# Antibody Fv variants against a bacterial ABM domain-containing protein

A histidine on one of the target's helices marked the binding site, offering both its ring and its backbone for hydrogen bonds. The target was a bacterial ABM domain-containing protein, and the binder was an antibody Fv. All structures and binding effects below were computed, and would need testing at the bench to be confirmed.

Target sequence: MTITKRVTFIAKEGDEAKMKELLTAMVIPSKAEDGCILYDIYQYENNPRKFMAVETWRDEVALDGHKASAHYAVYKSSYEPFCDSKYSDELEILG

Starting binder: VH: EVKLEESGGGLVQPGGSMKLSCVASGITLSKRLVSWVRQSPEKGLEWVAEIWNKKINYATHYAASVKGRFTISRDDSKSSVYLQMNNLRPEDTGIYYCTTSPPGDLVMDYWGQGTSLTVSS VL: DIVLTQSPASLAVSLGQRATISCRASESIGISSLTYINWFQQRPGQPPKLLIYAASVLESGVPARFSGSGSGTDFSLNIHPMEEDDTAMYFCQQYSLGSATFGGGTKLEIK

A model of the two together, with the target as the first chain:
Amino acid sequence: MTITKRVTFIAKEGDEAKMKELLTAMVIPSKAEDGCILYDIYQYENNPRKFMAVETWRDEVALDGHKASAHYAVYKSSYEPFCDSKYSDELEILG
Amino acid sequence: EVKLEESGGGLVQPGGSMKLSCVASGITLSKRLVSWVRQSPEKGLEWVAEIWNKKINYATHYAASVKGRFTISRDDSKSSVYLQMNNLRPEDTGIYYCTTSPPGDLVMDYWGQGTSLTVSS
Amino acid sequence: DIVLTQSPASLAVSLGQRATISCRASESIGISSLTYINWFQQRPGQPPKLLIYAASVLESGVPARFSGSGSGTDFSLNIHPMEEDDTAMYFCQQYSLGSATFGGGTKLEIK
Repeated sequence: MTITKRVTFIAKEGDEAKMKELLTAMVIPSKAEDGCILYDIYQYENNPRKFMAVETWRDEVALDGHKASAHYAVYKSSYEPFCDSKYSDELEILG
Repeated sequence: EVKLEESGGGLVQPGGSMKLSCVASGITLSKRLVSWVRQSPEKGLEWVAEIWNKKINYATHYAASVKGRFTISRDDSKSSVYLQMNNLRPEDTGIYYCTTSPPGDLVMDYWGQGTSLTVSS
Repeated sequence: DIVLTQSPASLAVSLGQRATISCRASESIGISSLTYINWFQQRPGQPPKLLIYAASVLESGVPARFSGSGSGTDFSLNIHPMEEDDTAMYFCQQYSLGSATFGGGTKLEIK
């Protein structure tokens, strides 16, 4: 029913602040979406280059709406120059 | 068909007050960011105020030129947004448009036809 | 506030040719606040109509002869081929969380 994702970003060395600003800027726009249940961004305490987004969406239609949003398009076109790697996992909520 | 209809404009003396209304149909206004933009020959297009949806606790923002004098509000049950304008000045004269965006998309994809406000003695 | 300077203020273009309108921002349009550059068309007696958002993304229902490009401080709107219906005022806009500004406008007409 709900869809929970974890997205991990590793910033290029020296671009940690740029990545932090970009990912932080996504929070309010994403939380404003109708189907957004959770949208939180983390930076690892012991690795300033490593970031995690944890997102929960009401259903696949809500997630598709997020991916079709203008704020997603702006983020998508902006992060690649600052990013060494990005990967995601689908998660099941246990409690 | 999406339709935004502004009303409430007219002639008012400096120092006076006026309340503008914007009513939406064909769209779920309660999910959207709503803004007021005004237009005059002297200043062109000017963003005035915005109000976010319930998910962002109806957060509001104002242009510096109107902050403290104007209040944006919404009544989602009436599919309506309002602009209360106090202590009006001649430089507030213009056509006032209601415009909306998907939440978080700062794009202004729908616009009303506008309502005219004249602040003059 | 970010100031947007459009150039030229007025432009006449022959049918079928390319029209290019420039918008220059007083500060680099960075990614720190997810700032948008949008373009609007306004015909006489009508409200503005969104053409391009996020610098280069075409709004649904807008003809493909419109395109946007740019980054940093320099952005442009291109119309090719120029058609009679394109006679209008054109405005660029910077929009970020809690703040928006518009360019001064460019009048485009058929030569």

Binder residues carry H: for the heavy chain or L: for the light chain, numbered sequentially along each. Residues without a prefix belong to the target, including that histidine, H71.

In the starting model, CDR-H3 met A70 and H71, while CDR-H1 and CDR-H2 covered the stretch from I28 to C36. CDR-L1 lay across a largely nonpolar helical surface that included A25, M26, V74 and Y75. Each variant was built on and compared with the reference, meaning the best design up to that point.

Variant 1. Provided H:N53→R was present, the binder's hold on the target was predicted to stay about the same. In CDR-H2, the asparagine had hydrogen-bonded to the backbone of A32. Arginine kept that bond, leaned against A32 and added a salt bridge to D34, while H:I56 lost touch with I28. A salt bridge on an exposed loop competes with water, which may explain why it brought no net gain. The starting design remained the reference.

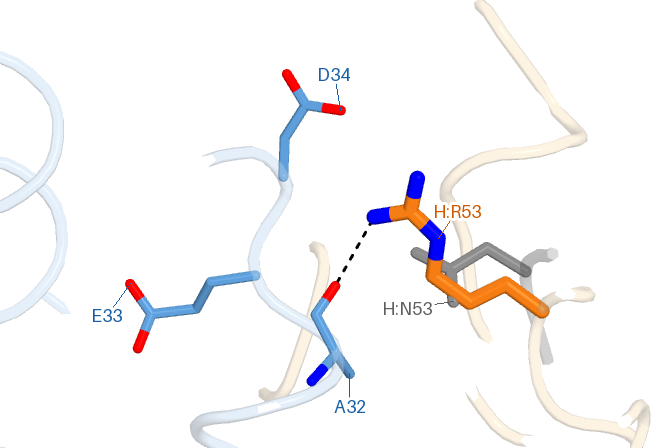
H:N53→R beside A32, E33 and D34, with the old side chain in gray, the new one in orange and target residues in blue. Dashes in these pictures mark polar contacts in a single prediction; only those that persist from model to model count as bonds in the text.

Variant 2. H:N53→L/L:I31→L was expected to weaken binding greatly. The asparagine had bonded to the A32 backbone, and the CDR-L1 isoleucine had rested on S78 and F82. The variant could not be placed reliably, so its contacts were unknown. A leucine side chain cannot replace the asparagine's hydrogen bond, a plausible cause, but the two mutations were not tested separately. Neither was kept.

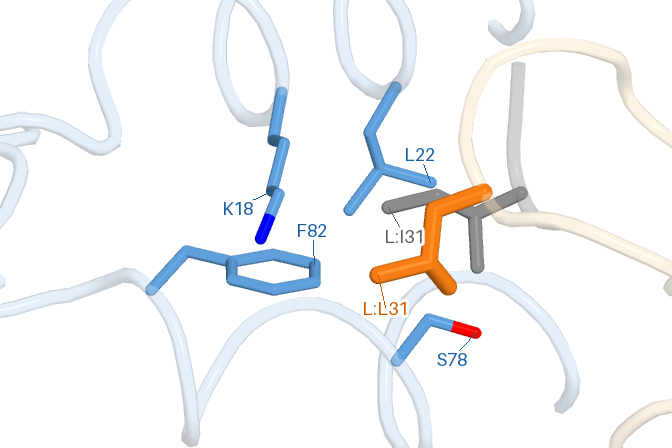
L:I31→L near K18, L22, S78 and F82, with the variant laid onto the earlier design's pose.

Variant 3. The modeled complex suggested that L:L34→F, versus the reference, loosened binding. This CDR-L1 leucine had sat among A25, M26, V74 and Y75. Phenylalanine kept the first three and traded Y75 for H71. The larger, rigid ring probably fitted less comfortably between the helices, and the leucine was retained.

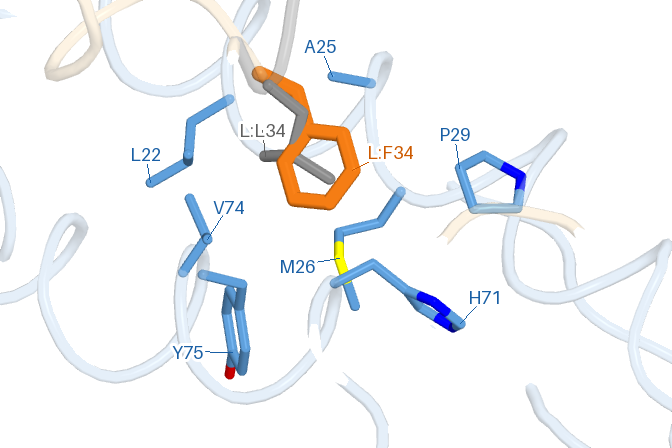
L:L34→F among A25, M26, H71, V74 and Y75.

Variant 4. With L:Y36→F in place, the binder's hold was predicted to tighten. The CDR-L1 tyrosine had lain against A70 and V74 and hydrogen-bonded to the H71 backbone. Phenylalanine gave up that bond but lay against all three residues, and H:K55 gained a bond to the E33 backbone. The ring's nonpolar contact appeared to matter more than its hydroxyl. This variant became the reference.

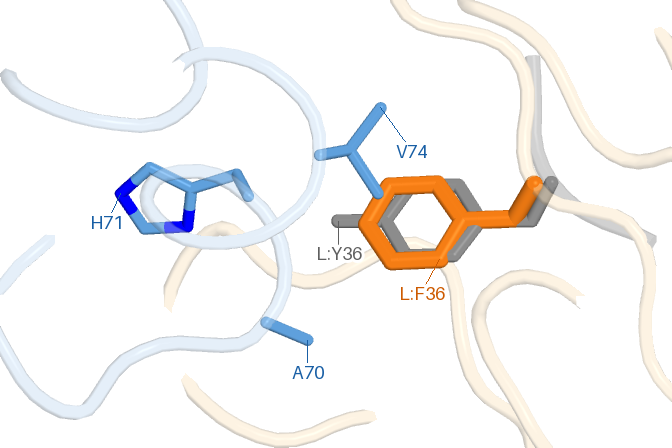
L:Y36→F next to A70, H71 and V74.

Variant 5. L:G30→P/L:I31→L was expected to improve binding. In CDR-L1, the glycine had only grazed S78, and the proline made no lasting contact. The isoleucine had touched F82, whereas the leucine touched S78. Nearby, L:S33 gained contact with A25 and a hydrogen bond to the H71 backbone. Proline restricts a backbone, so the pair may have settled the loop in a better position, though neither mutation could be credited alone. The result also cast more suspicion on H:N53→L in variant 2. Both mutations were carried forward.

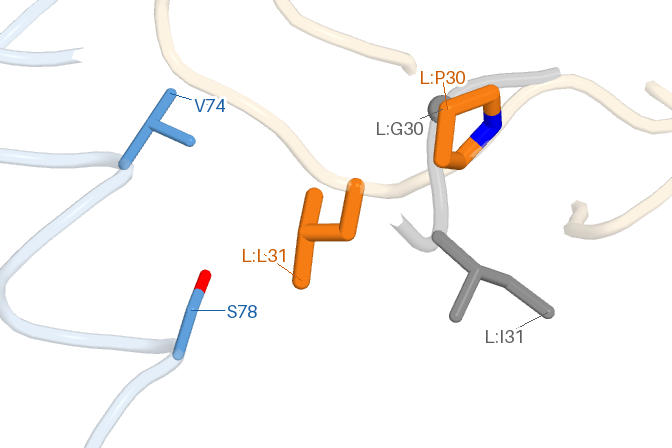
L:G30→P/L:I31→L near V74 and S78, with the old binder laid onto the new pose.

Variant 6. The modeled complex suggested that L:L34→A tightened binding relative to the reference. The leucine had by now been touching A25 and P29. Alanine reached only A25, but neighboring L:S33 gained contact with M26. Together with the phenylalanine result, this implied that a small side chain here let the loop sit more snugly against the helices. The alanine joined the reference.

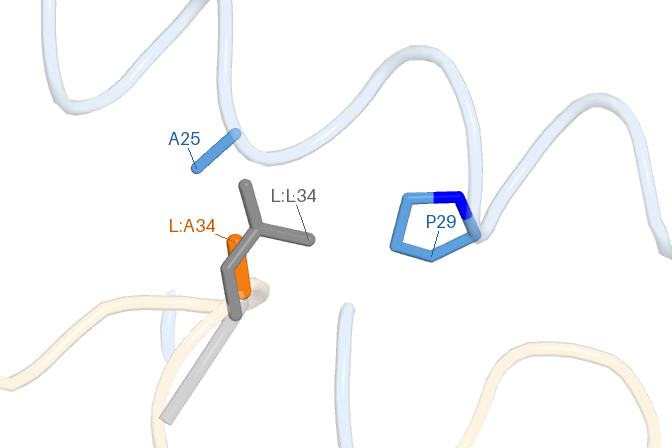
L:L34→A beside A25 and P29.

Variant 7. Provided H:I56→V/H:D105→V was present, the hold was predicted to loosen sharply. The CDR-H2 isoleucine had covered K31 and A32. The CDR-H3 aspartate had hydrogen-bonded to the backbones of A70 and H71 and to the histidine side chain. No dependable model of the complex emerged. Valine's side chain can make none of those bonds, so losing the aspartate was the likelier cause, although shortening H:I56 may have contributed. The pair was discarded.

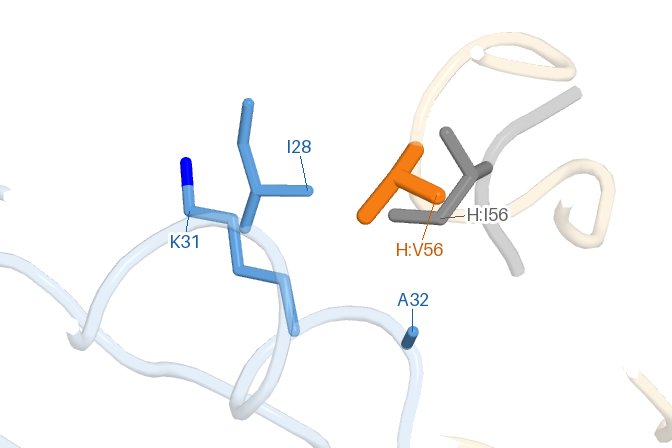
H:I56→V beside I28, K31 and A32.

Variant 8. H:G104→F was expected to weaken binding severely. This CDR-H3 glycine had hydrogen-bonded to H71 through its own backbone, and with phenylalanine the binder's position became uncertain. Glycine permits close approach and backbone angles that other residues resist, and a large ring may have denied the loop either. The glycine stayed.

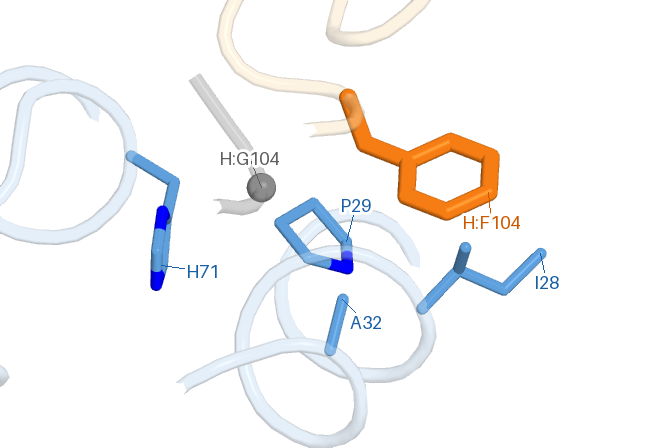
H:G104→F near I28, P29, A32 and H71.

Variant 9. The modeled complex suggested that L:S32→K bound far more loosely than the reference. The CDR-L1 serine had lightly brushed L22, A25 and V74, whereas lysine only skimmed E21. Next door, L:S33 lost its contacts with A25 and M26 and its bond to the H71 backbone. The long, charged side chain seemed to unseat the loop from this nonpolar patch, and it was not adopted.

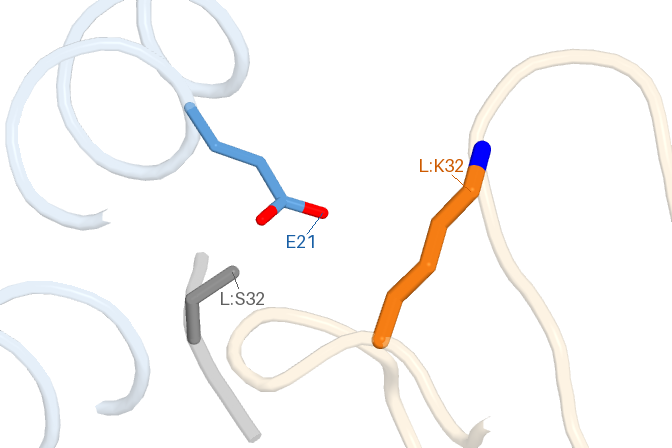
L:S32→K near E21, with the old binder laid onto the new pose.

Variant 10. With L:F36→Y, the hold was predicted to remain about level. Restoring the hydroxyl brought back the bond to the H71 backbone, and the ring kept V74 but lost A70. The advantage of phenylalanine in variant 4 therefore seemed to depend on the surrounding loop, which had since changed. In neither setting did the extra hydrogen bond yield a predicted gain. The reference kept phenylalanine.

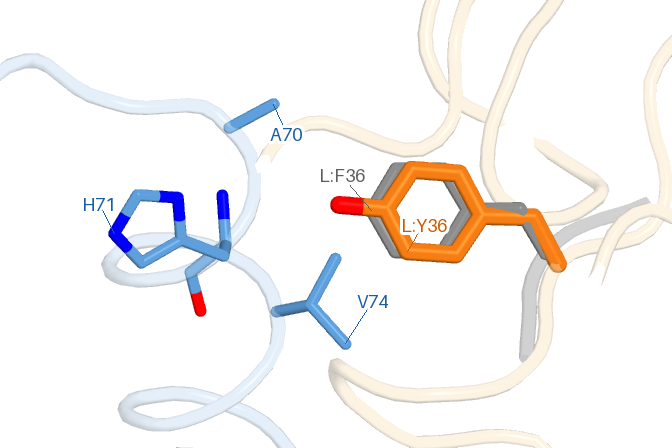
L:F36→Y next to A70, H71 and V74.

Variant 11. L:S33→M was expected to weaken binding substantially. The serine had nestled against A25, M26 and H71 while bonding to the H71 backbone. Methionine held no stable contact with the target. Although its greasy character matched the surroundings, it was probably too large for the space, and it lacked the hydroxyl. The serine was retained.

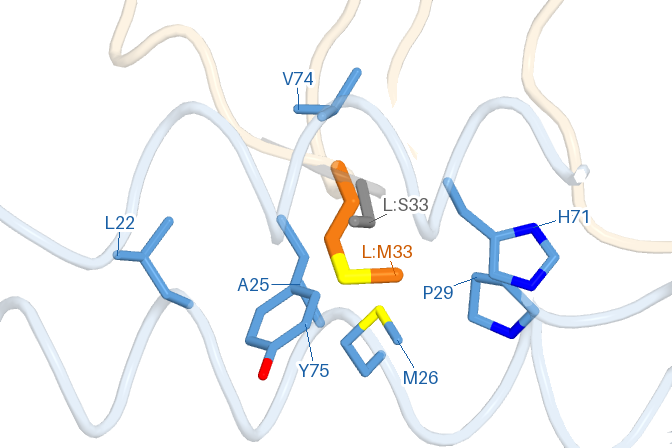
L:S33→M near A25, M26, H71 and V74.

Variant 12. The modeled complex suggested that L:S96→G left binding essentially as in the reference. Neither residue at this CDR-L3 position made persistent contact with the target, consistent with a side chain that contributed little to the interface. The mutation was not carried forward.

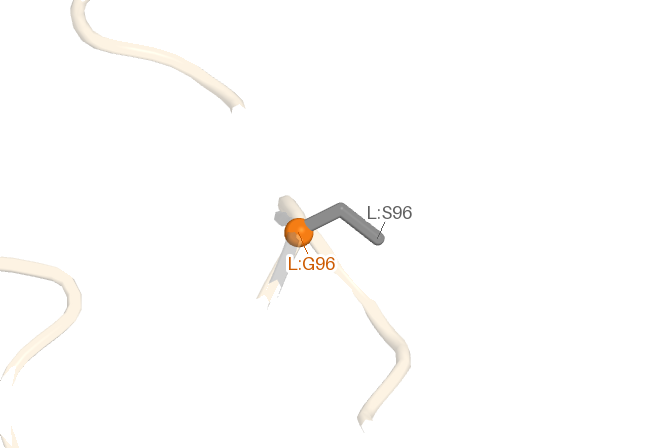
L:S96→G, with no target residue close enough to be drawn.

Variant 13. Provided H:D105→I was present, the hold was predicted to slacken drastically. The aspartate had bonded to A70 and H71, and the isoleucine variant gave no trustworthy placement. As a single mutation, this showed the position's importance directly. A branched hydrocarbon presumably left the target's polar groups without a partner. The reference was unchanged.

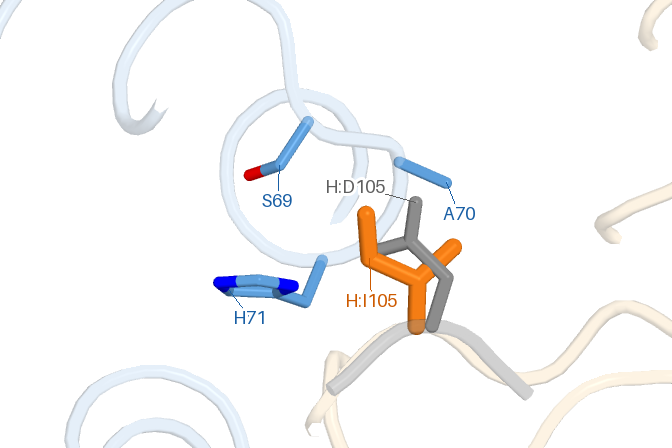
H:D105→I near S69, A70 and H71, with the variant laid onto the earlier design's pose.

Variant 14. H:D105→A/L:Y53→V was expected to weaken binding greatly. Both original residues had touched A70, the tyrosine reaching it from the light-chain framework. The variant's binding arrangement could not be resolved. The missing carboxylate was a likely cause, but the tyrosine's share remained unknown. Both mutations were dropped.

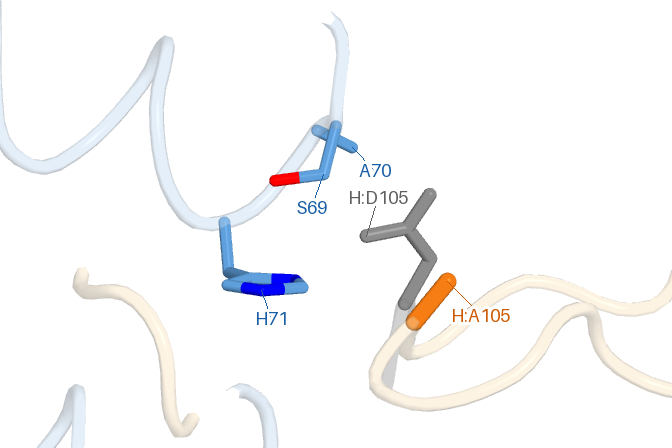
H:D105→A near S69, A70 and H71.

Variant 15. The modeled complex suggested that H:D105→G/L:Y53→N, versus the reference, loosened binding by a wide margin. Glycine kept none of the aspartate's contacts, and asparagine scarcely reached A70. The backbone bond from H:G104 to H71 also disappeared. The aspartate may thus have helped position its neighbor, although the paired mutation left this uncertain. Neither was kept.

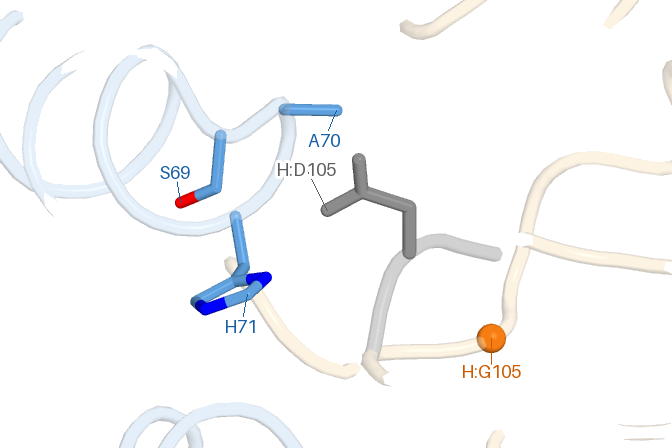
H:D105→G near S69, A70 and H71.

Variant 16. With L:S33→I in place, the hold was predicted to loosen considerably. Isoleucine kept the serine's contacts with A25, M26 and H71 and added L22, V74 and Y75. However, the bond to the H71 backbone was gone, L:A34 left A25, and L:L97 in CDR-L3 left I28. As with methionine, extra bulk and a missing hydroxyl seemed to outweigh any nonpolar benefit. The serine stayed.

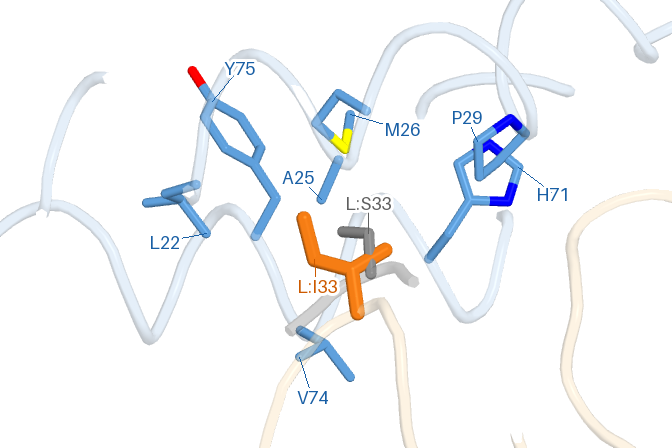
L:S33→I among L22, A25, M26, H71, V74 and Y75.

Variant 17. H:D105→E/L:P30→S was expected to weaken binding sharply. Glutamate preserved the aspartate's hydrogen bonds and also touched S69. The proline had only skirted E21, while serine bonded to K18, and elsewhere H:K55 lost contact with E33. These contacts did not explain so large a drop. The longer acid or a more flexible CDR-L1 could have been responsible, and the pair was set aside.

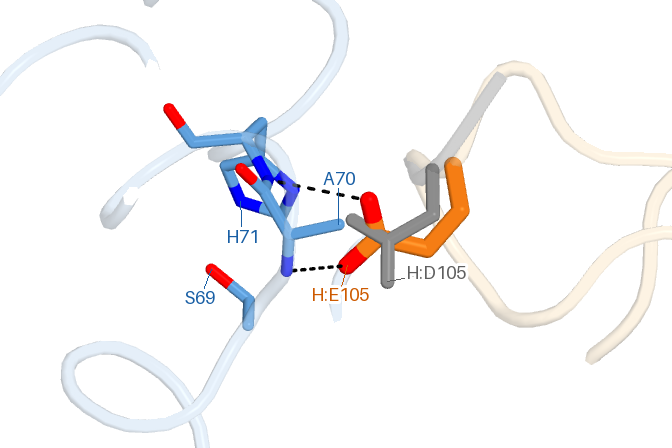
H:D105→E near S69, A70 and H71.

The best design overall was variant 6, carrying L:G30→P/L:I31→L/L:L34→A/L:Y36→F with an unchanged heavy chain. It was predicted to bind far better than the starting design, and its interface was modeled with confidence.

Final binder: VH: EVKLEESGGGLVQPGGSMKLSCVASGITLSKRLVSWVRQSPEKGLEWVAEIWNKKINYATHYAASVKGRFTISRDDSKSSVYLQMNNLRPEDTGIYYCTTSPPGDLVMDYWGQGTSLTVSS VL: DIVLTQSPASLAVSLGQRATISCRASESIPLSSATFINWFQQRPGQPPKLLIYAASVLESGVPARFSGSGSGTDFSLNIHPMEEDDTAMYFCQQYSLGSATFGGGTKLEIK

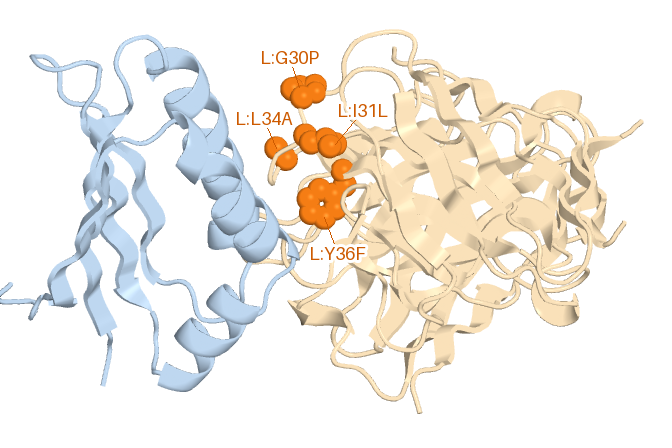
The whole final complex, with the target in pale blue, the binder in pale orange and side chains that differ from the start as orange spheres.

The predictions favored a binder centered on H71, with aspartate at H:105, glycine at H:104 and serine at L:33 supplying hydrogen bonds. Every variant that replaced one of these fared far worse, even the one with glutamate at H:105, though that included a second mutation. Against A25 and M26, the models preferred small residues at L:32, L:33 and L:34, in a loop that also carried L:P30 and L:L31. Aromatic rings at L:36 and L:53 covered A70, with phenylalanine at L:36 at least as good as tyrosine.

Along I28 to C36, the favored design kept nonpolar contacts from H:W52, H:I56 and L:L97, bonds to the target backbone from H:N53 and H:K55, and a salt bridge from H:K31 to D34. Most of these were not tested individually, and arginine served about as well at H:53. The predictions argued chiefly against adding bulk at L:32 to L:34 or H:104, and against trading the hydrogen bonds of H:D105 or L:S33 for nonpolar contact.